Client: Which surface does this nanobody cover on its target, a DUF4307 domain-containing protein?

Target sequence: MSTMAQRGAVTWRLILATASAIGVVSVTAWYFFGQSEPTPWNKPARVDGAVVQLTYTGSECRDGARADVDEDPKRVTITVRETVRAMSCSDVGVSYDIHVRLDAPLGDRELVDGACQMPKYAHYIVCGQNKTTVEPISR

Starting nanobody: QVQLQESGGGLVEAGGSLRLSCLGSGLTFFSFKIGWFRQAPGKEREFVASIHLRIDQTNYADSVKGRFTISRDNAKNTVYLQMSSLKPEDTAVYYCAGQKHRTPTVWGQGTQVTVSS

Predicted complex (target, then binder):
């Protein structure tokens, strides 16, 4: 850099360009990944060791779904999140399967539906139990 | 709008059986999850059983598993709760509840079940 003013101007332009790029990446990621809604899953869950098979009722217009898993020594919380980008869709529910692999076998840990812990969904019929029912996976 | 009406409650001796009915009115009944809940005096409402009417998936509270059976009759728009081996602890007002995908839960008015010793 030949002068203080020219070195400062180049540095400022790089800072602004980087901030703009971070802004664009952040908005793009928010658009594709940040617009999801929790949905309670059906009970009982089917479990074999560290494998949890869930079904949930979702939109006919589903674009995607994921399961967010939080494992503690005493409990495993699974929150299913569904993405629907359509502005309108029917009330017809479709059954979807989600398979989740835990870091360790479920064992004696409590299995919890994370969506049922949210006030918006706590009154759902599938959230009606204090303790989530679990059954073995059928062969 | 879906409306739910319970029936079949009454007085029954311990060890006896009773069948509750939940009659649904509305064009989309078979799209519903239907649940039975009960509330004894001085207690919070508790879950008893549910059925997902589209896939016939059933779920039971541990306290009633093996004694109660939930079933449906689509032609009559009715869900049943067959209660067997009744105990005085089963005494409560039983409510039917229904819910479609992402809609508020609809509740019936309740039916009294009394189990005498």
């Amino acid at each position: 850099m030949s002068t203080m003013a020219q070195r400062g101007a180049v540095t400022w332009r790089l800072i602004l360009a980087t901030a703009s790029a971070i802004g664009v990446v952040s908005v793009t990621a928010w658009y594709f990944f940040g617009q999801s809604e929790p949905t309670p899953w059906n009970k009982p869950a089917r479990v074999d060791g560290a494998v949890v098979q869930l079904t949930y009722t979702g939109s006919e217009c589903r674009d995607g779904a994921r399961a967010d898993v939080d494992e503690d020594p005493k409990r495993v919380t699974i929150t299913v999140r569904e993405t629907v980008r359509a502005m309108s869709c029917s009330d017809v529910g479709v059954s979807y399967d989600i398979h989740v692999r835990l870091d360790a076998p479920l064992g004696d840990r409590e299995l919890v539906d994370g969506a049922c812990q949210m006030p918006k969904y706590a009154h759902y019929i599938v959230c009606g139990q204090n303790k989530t029912t679990v059954e073995p996976i059928s062969r | 709008q879906v409306q739910l009406q319970e029936s079949g409650g009454g007085l029954v001796e311990a060890g006896g059986s009773l069948r509750l009915s939940c009659l649904g009115s509305g064009l989309t009944f078979f799209s519903f999850k239907i649940g039975w809940f009960r509330q004894a005096p001085g207690k919070e409402r508790e879950f008893v059983a549910s059925i997902h009417l589209r896939i016939d998936q059933t779920n039971y509270a541990d306290s009633v598993k093996g004694r109660f059976t939930i079933s449906r009759d689509n032609a009559k728009n009715t869900v049943y709760l067959q209660m067997s081996s009744l105990k005085p602890e089963d005494t409560a007002v039983y409510y039917c509840a229904g819910q479609k995908h992402r809609t508020p839960t609809v509740w019936g008015q309740g039916t009294q079940v009394t189990v005498s010793s």

Consultant: It covers a strand carrying target Thr55 and Thr57, along with loops around Lys43, Gly93 and Ile125. All three binder CDRs take part, as does some framework. Numbering runs sequentially along each chain, without an antibody scheme. Every structure and binding effect here is predicted by computer, not measured at the bench.

Client: What does changing binder histidine 101 to phenylalanine do?

Consultant: Predicted binding is stronger, making this variant the current lead. In CDR3, His101 rests against target Thr57, Gly58, Ser59 and Gly93, hydrogen bonding to the backbone of Thr57 and Ser59. Phe101 gives up those bonds but covers the same residues plus Val92. A nonpolar ring probably suits this glycine-rich patch, since the gain comes even as binder Arg102 loses target Glu37 and Pro38.

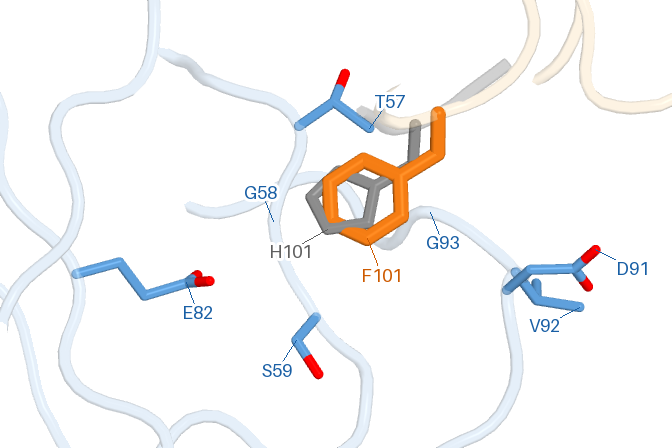
Binder histidine 101 (gray) to phenylalanine (orange), with target residues including Thr57, Gly58 and Val92 in blue. Here and below, any dashes link polar atoms that lie close in one sampled model; the text follows the consensus of the predictions, so the two can differ.

Client: How about isoleucine 34 to leucine, glycine 35 to leucine and asparagine 59 to tyrosine together?

Consultant: Predicted binding is far weaker, and no reliable complex emerges. In the current lead, CDR1 residues Ile34 and Gly35 graze target Ile125, while Asn59 in CDR2 lies against target Lys43 and Pro44 and hydrogen bonds to Gln129 and Thr133. Added bulk or broken bonds could be responsible, but the substitutions cannot be judged separately.

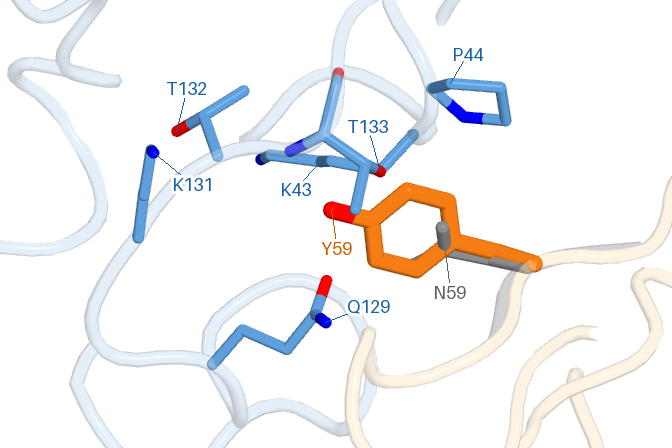
Binder asparagine 59 to tyrosine, overlaid on the earlier pose near target Lys43, Pro44, Gln129 and Thr133.

Client: And arginine 54 to isoleucine, in CDR2?

Consultant: Expected binding is essentially unchanged, so arginine stays. Arg54 hydrogen bonds to the backbone of target Gly93, whereas Ile54 finds no consistent partner. That bond seems to contribute little.

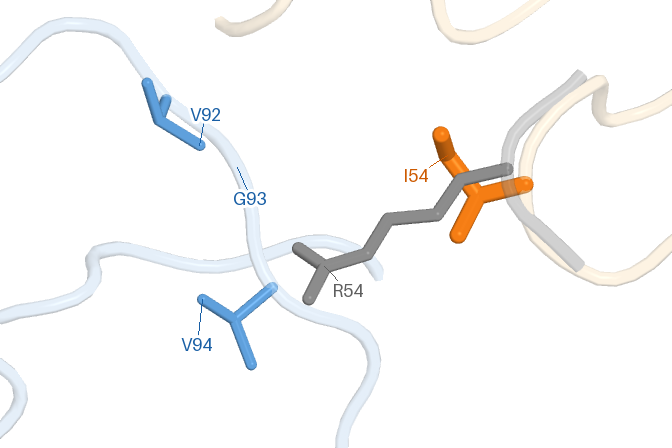
Binder arginine 54 to isoleucine, beside target Val92, Gly93 and Val94.

Client: What comes of threonine 105 to proline?

Consultant: This gives stronger predicted binding and joins Phe101 in the current lead. The CDR3 threonine hydrogen bonds to the backbone of target His123; proline only brushes His123 and Ile125. Those contacts hardly explain a gain, though proline's restricted backbone may hold the loop in a useful shape.

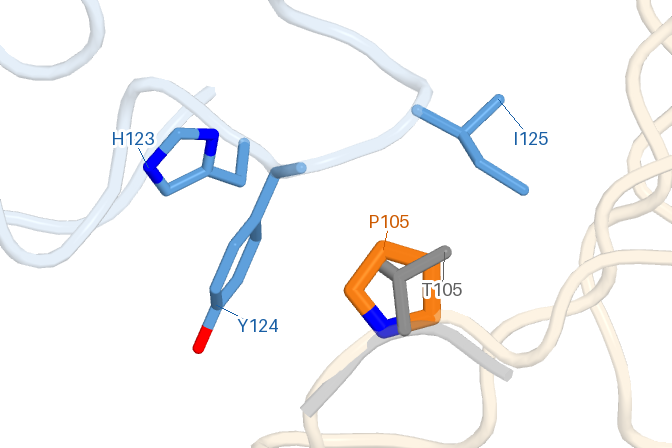
Binder threonine 105 to proline, with target His123, Tyr124 and Ile125.

Client: What about glutamine 57 to arginine in the binder's CDR2?

Consultant: Binding is predicted to be weaker, so glutamine remains. Arginine keeps the hydrogen bond to target Thr55 and adds one to the Pro44 backbone, but brings its positive charge near target Arg46. Repulsion plausibly outweighs the extra bond.

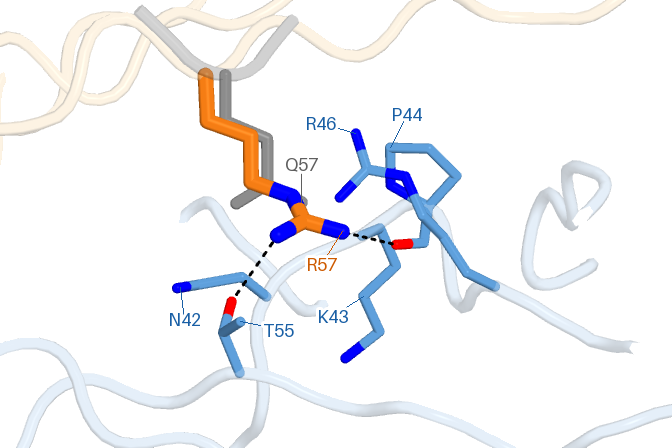
Binder glutamine 57 to arginine, near target Pro44, Arg46 and Thr55.

Client: Suppose a variant combines arginine 54 to tyrosine, isoleucine 55 to histidine and phenylalanine 101 to tryptophan?

Consultant: Modelled binding is much weaker, with no dependable placement of the nanobody. In the current lead's CDR2, Arg54 skims target Gly93, and Ile55 skims Asn42 and Ser95. Tryptophan may be too large for the patch under Phe101, but either CDR2 substitution could also be the cause.

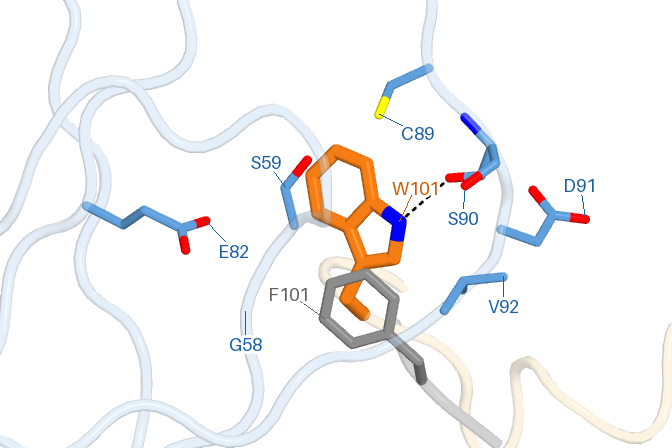
Binder phenylalanine 101 to tryptophan, with target Gly58, Ser59, Asp91 and Val92.

Client: How does proline 105 to serine fare?

Consultant: It weakens predicted binding, and proline is kept. Serine trades proline's light contacts with target His123 and Ile125 for the His123 backbone hydrogen bond that threonine also makes. Both bonding residues trail proline, suggesting that loop shape or nonpolar contact matters more here.

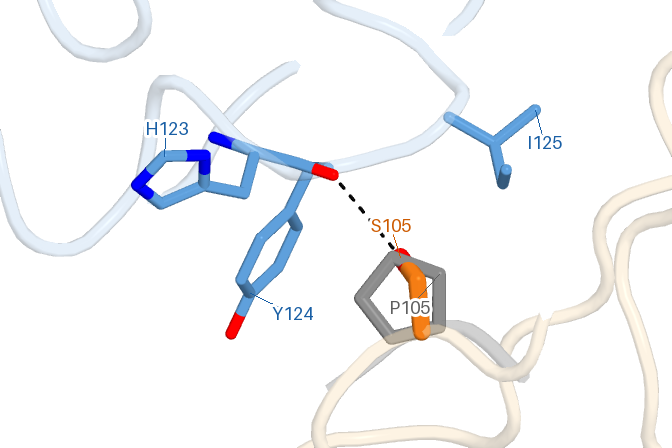
Binder proline 105 to serine, beside target His123, Tyr124 and Ile125.

Client: And threonine 103 to serine, also in CDR3?

Consultant: Computed binding is about level, and the current lead stands. Either residue only grazes target Tyr124, so threonine's methyl group appears dispensable. Binder Ile55 gains contact with target Ser95, and binder Gln57 bonds to target Asn42, without evident benefit.

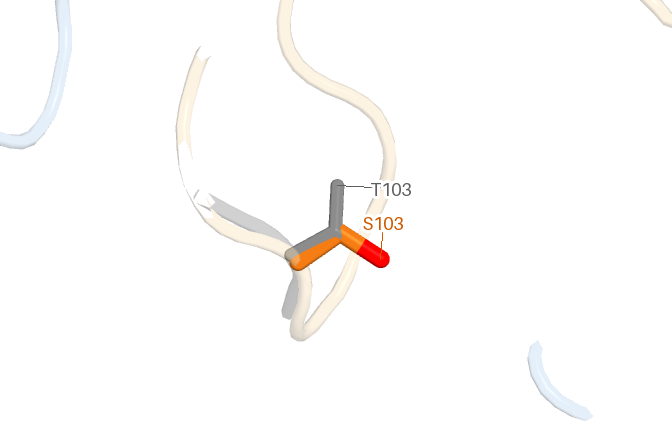
Binder threonine 103 to serine, with no target residue near enough to draw.

Client: What happens on returning phenylalanine 101 to histidine?

Consultant: Weaker binding is predicted, so Phe101 stays. Histidine still meets target Thr57, Gly58, Ser59 and Gly93 but misses Val92, and new contacts from binder Ile55, Gln57 and Arg102 do not compensate. This supports the idea that the patch prefers a larger, less polar ring than histidine's.

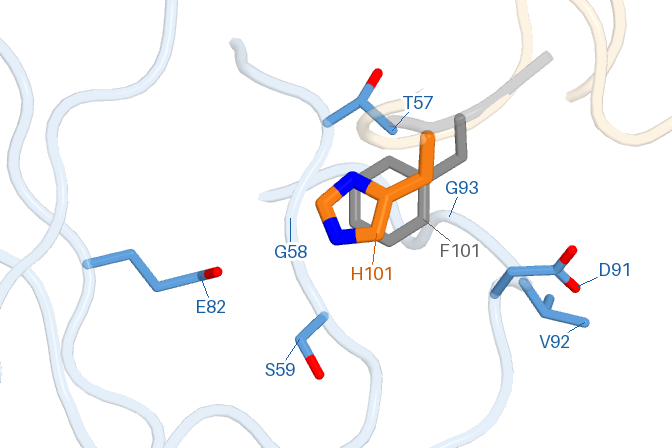
Binder phenylalanine 101 to histidine, with target Thr57, Gly58, Ser59 and Val92.

Client: What is the effect of glutamine 99 to tyrosine?

Consultant: Predicted binding becomes far weaker, leaving no trustworthy bound arrangement. Gln99 in CDR3 nestles against target Tyr124 and Ile125 and hydrogen bonds to the Ile125 backbone. A bulky, rigid ring probably cannot reproduce the fit of that slender amide side chain.

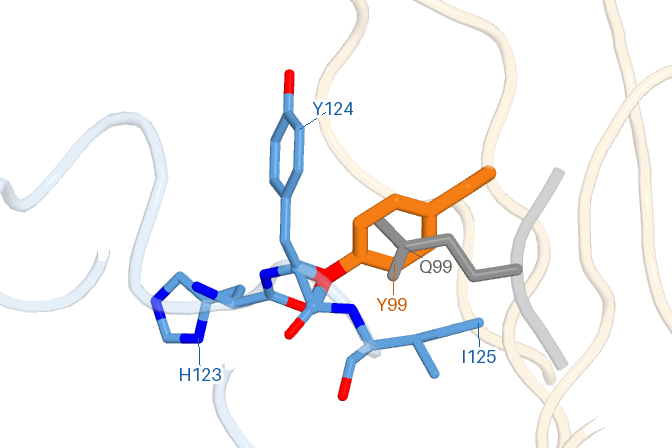
Binder glutamine 99 to tyrosine, near target His123, Tyr124 and Ile125.

Client: And isoleucine 55 to histidine with phenylalanine 101 to leucine and proline 105 to tryptophan?

Consultant: The combination is far weaker in predicted binding, and its position on the target is uncertain. It removes both the ring covering target Gly58 and Val92 and the proline beside His123, while altering a light contact with Asn42 and Ser95. His55 features in both this and an earlier poor combination, but neither isolates its effect.

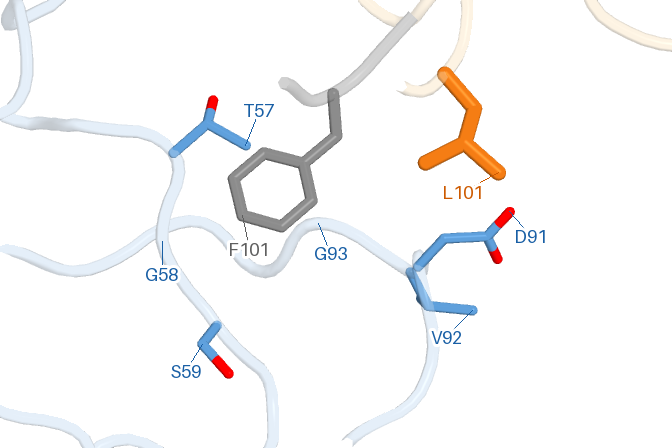
Binder phenylalanine 101 to leucine, overlaid on the earlier pose by target Thr57, Gly58 and Val92.

Client: How does arginine 102 to lysine compare?

Consultant: Predicted binding hardly moves, and arginine is retained. Arg102 in CDR3 forms a salt bridge with target Glu82, whereas lysine merely brushes Tyr124. The bridge looks nonessential, at least while the positive charge remains.

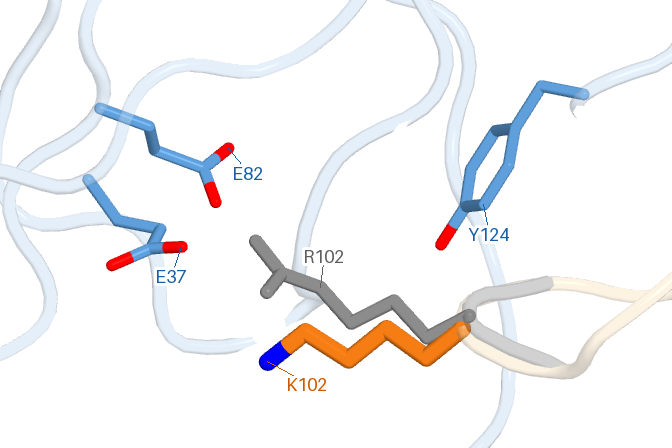
Binder arginine 102 to lysine, with target Glu37, Glu82 and Tyr124.

Client: What about phenylalanine 101 to proline?

Consultant: Much weaker binding is expected. Proline still touches target Gly58, Ser59 and Gly93 but loses Thr57 and Val92. Contacts also shift elsewhere, including loss of binder Gln57's bond to target Thr55. Proline likely covers too little of the patch and may bend CDR3 unfavorably.

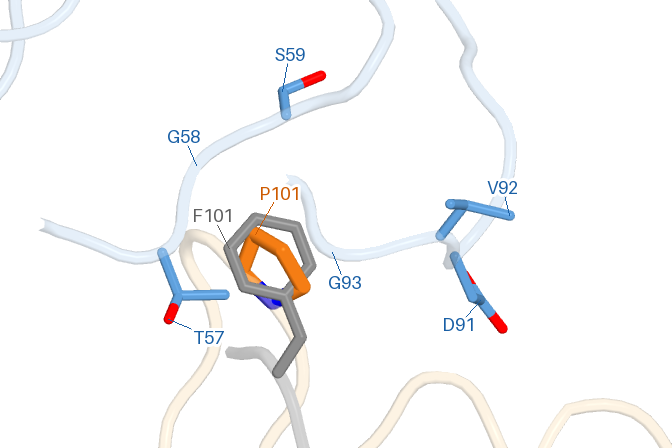
Binder phenylalanine 101 to proline, near target Thr57, Gly58, Val92 and Gly93.

Client: What follows from binder phenylalanine 32 to valine, lysine 33 to glutamate and threonine 58 to proline?

Consultant: Together they make predicted binding stronger, and this variant becomes the current lead. In CDR1, Val32 reaches target Thr57, where Phe32 has no stable contact. Glu33 loses lysine's hydrogen bonds to target Asn42 and Thr57, keeps Val126 and adds Ile125. In CDR2, Pro58 grazes target Lys43 and Pro44 just as threonine does. Binder His52 now bonds to target Asn42, and Ile55 settles against target Thr55, which loses its bond to Gln57. Better packing may explain the gain, but no single substitution can take the credit.

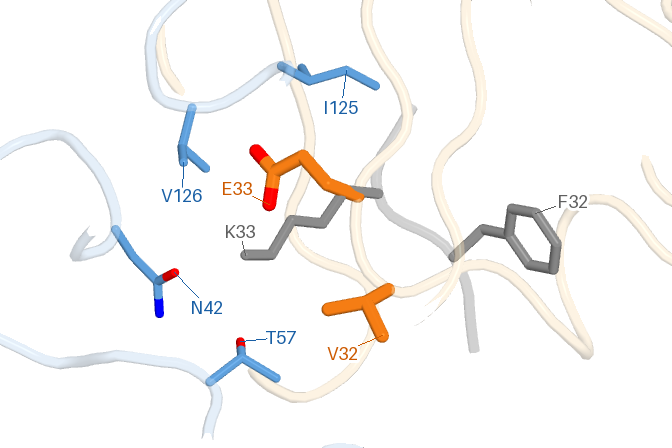
Binder lysine 33 to glutamate and phenylalanine 32 to valine, with target Asn42, Thr57, Ile125 and Val126.

Client: And arginine 54 to asparagine?

Consultant: Modelled binding is much the same, so the current lead keeps arginine. Both residues hydrogen bond to the backbone of target Gly93. Since isoleucine is tolerated too, neither the charge nor the bond appears important.

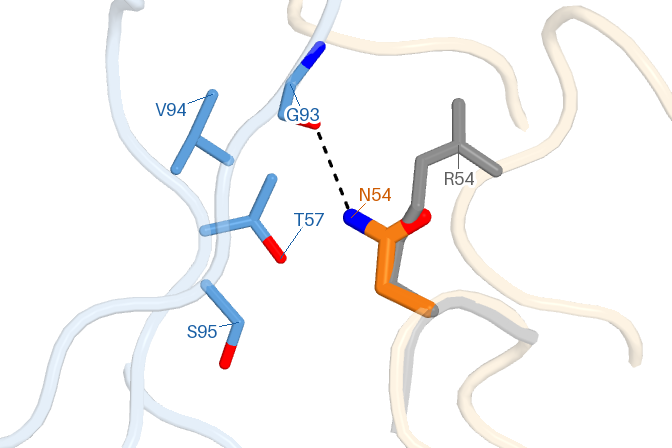
Binder arginine 54 to asparagine, near target Gly93, Val94 and Ser95.

Client: Which design is best overall?

Consultant: The current lead, carrying Val32, Glu33, Pro58, Phe101 and Pro105. Its predicted binding is far stronger than the starting nanobody's, and its interface is modelled with confidence.

Final sequence: QVQLQESGGGLVEAGGSLRLSCLGSGLTFFSVEIGWFRQAPGKEREFVASIHLRIDQPNYADSVKGRFTISRDNAKNTVYLQMSSLKPEDTAVYYCAGQKFRTPPVWGQGTQVTVSS

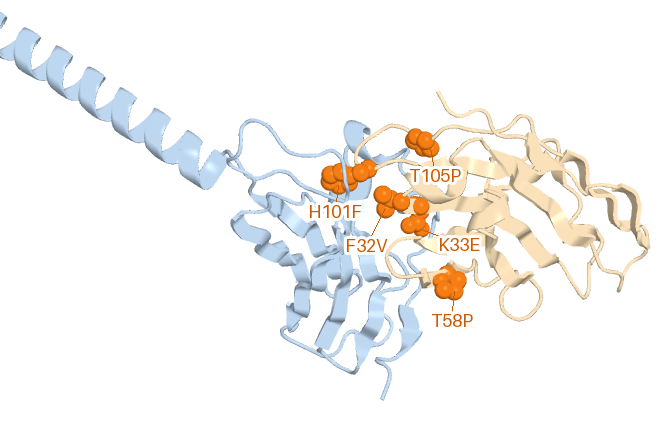
The final complex, with the target pale blue, the binder pale orange and the substituted side chains as orange spheres.

Client: So what does this target want from a binder?

Consultant: The predictions favor phenylalanine at binder position 101, spanning target Thr57 to Ser59 and Asp91 to Gly93. Against the target's Ile125 loop, they favor glutamine at 99 for its fit and backbone bond, and proline at 105, with nonpolar Phe37 and Ala97 in support. Val32, Glu33 and Pro58 are favored as a set, while polar His52 and Asn59 supply hydrogen bonds whose individual worth is untested. Binder positions 54, 102 and 103 tolerate the single substitutions tried.

The predictions argue against histidine or proline at 101, tyrosine at 99, small hydroxyl side chains at 105, and arginine at binder position 57 beside target Arg46. On this surface, they seem to reward close fit more than extra hydrogen bonds.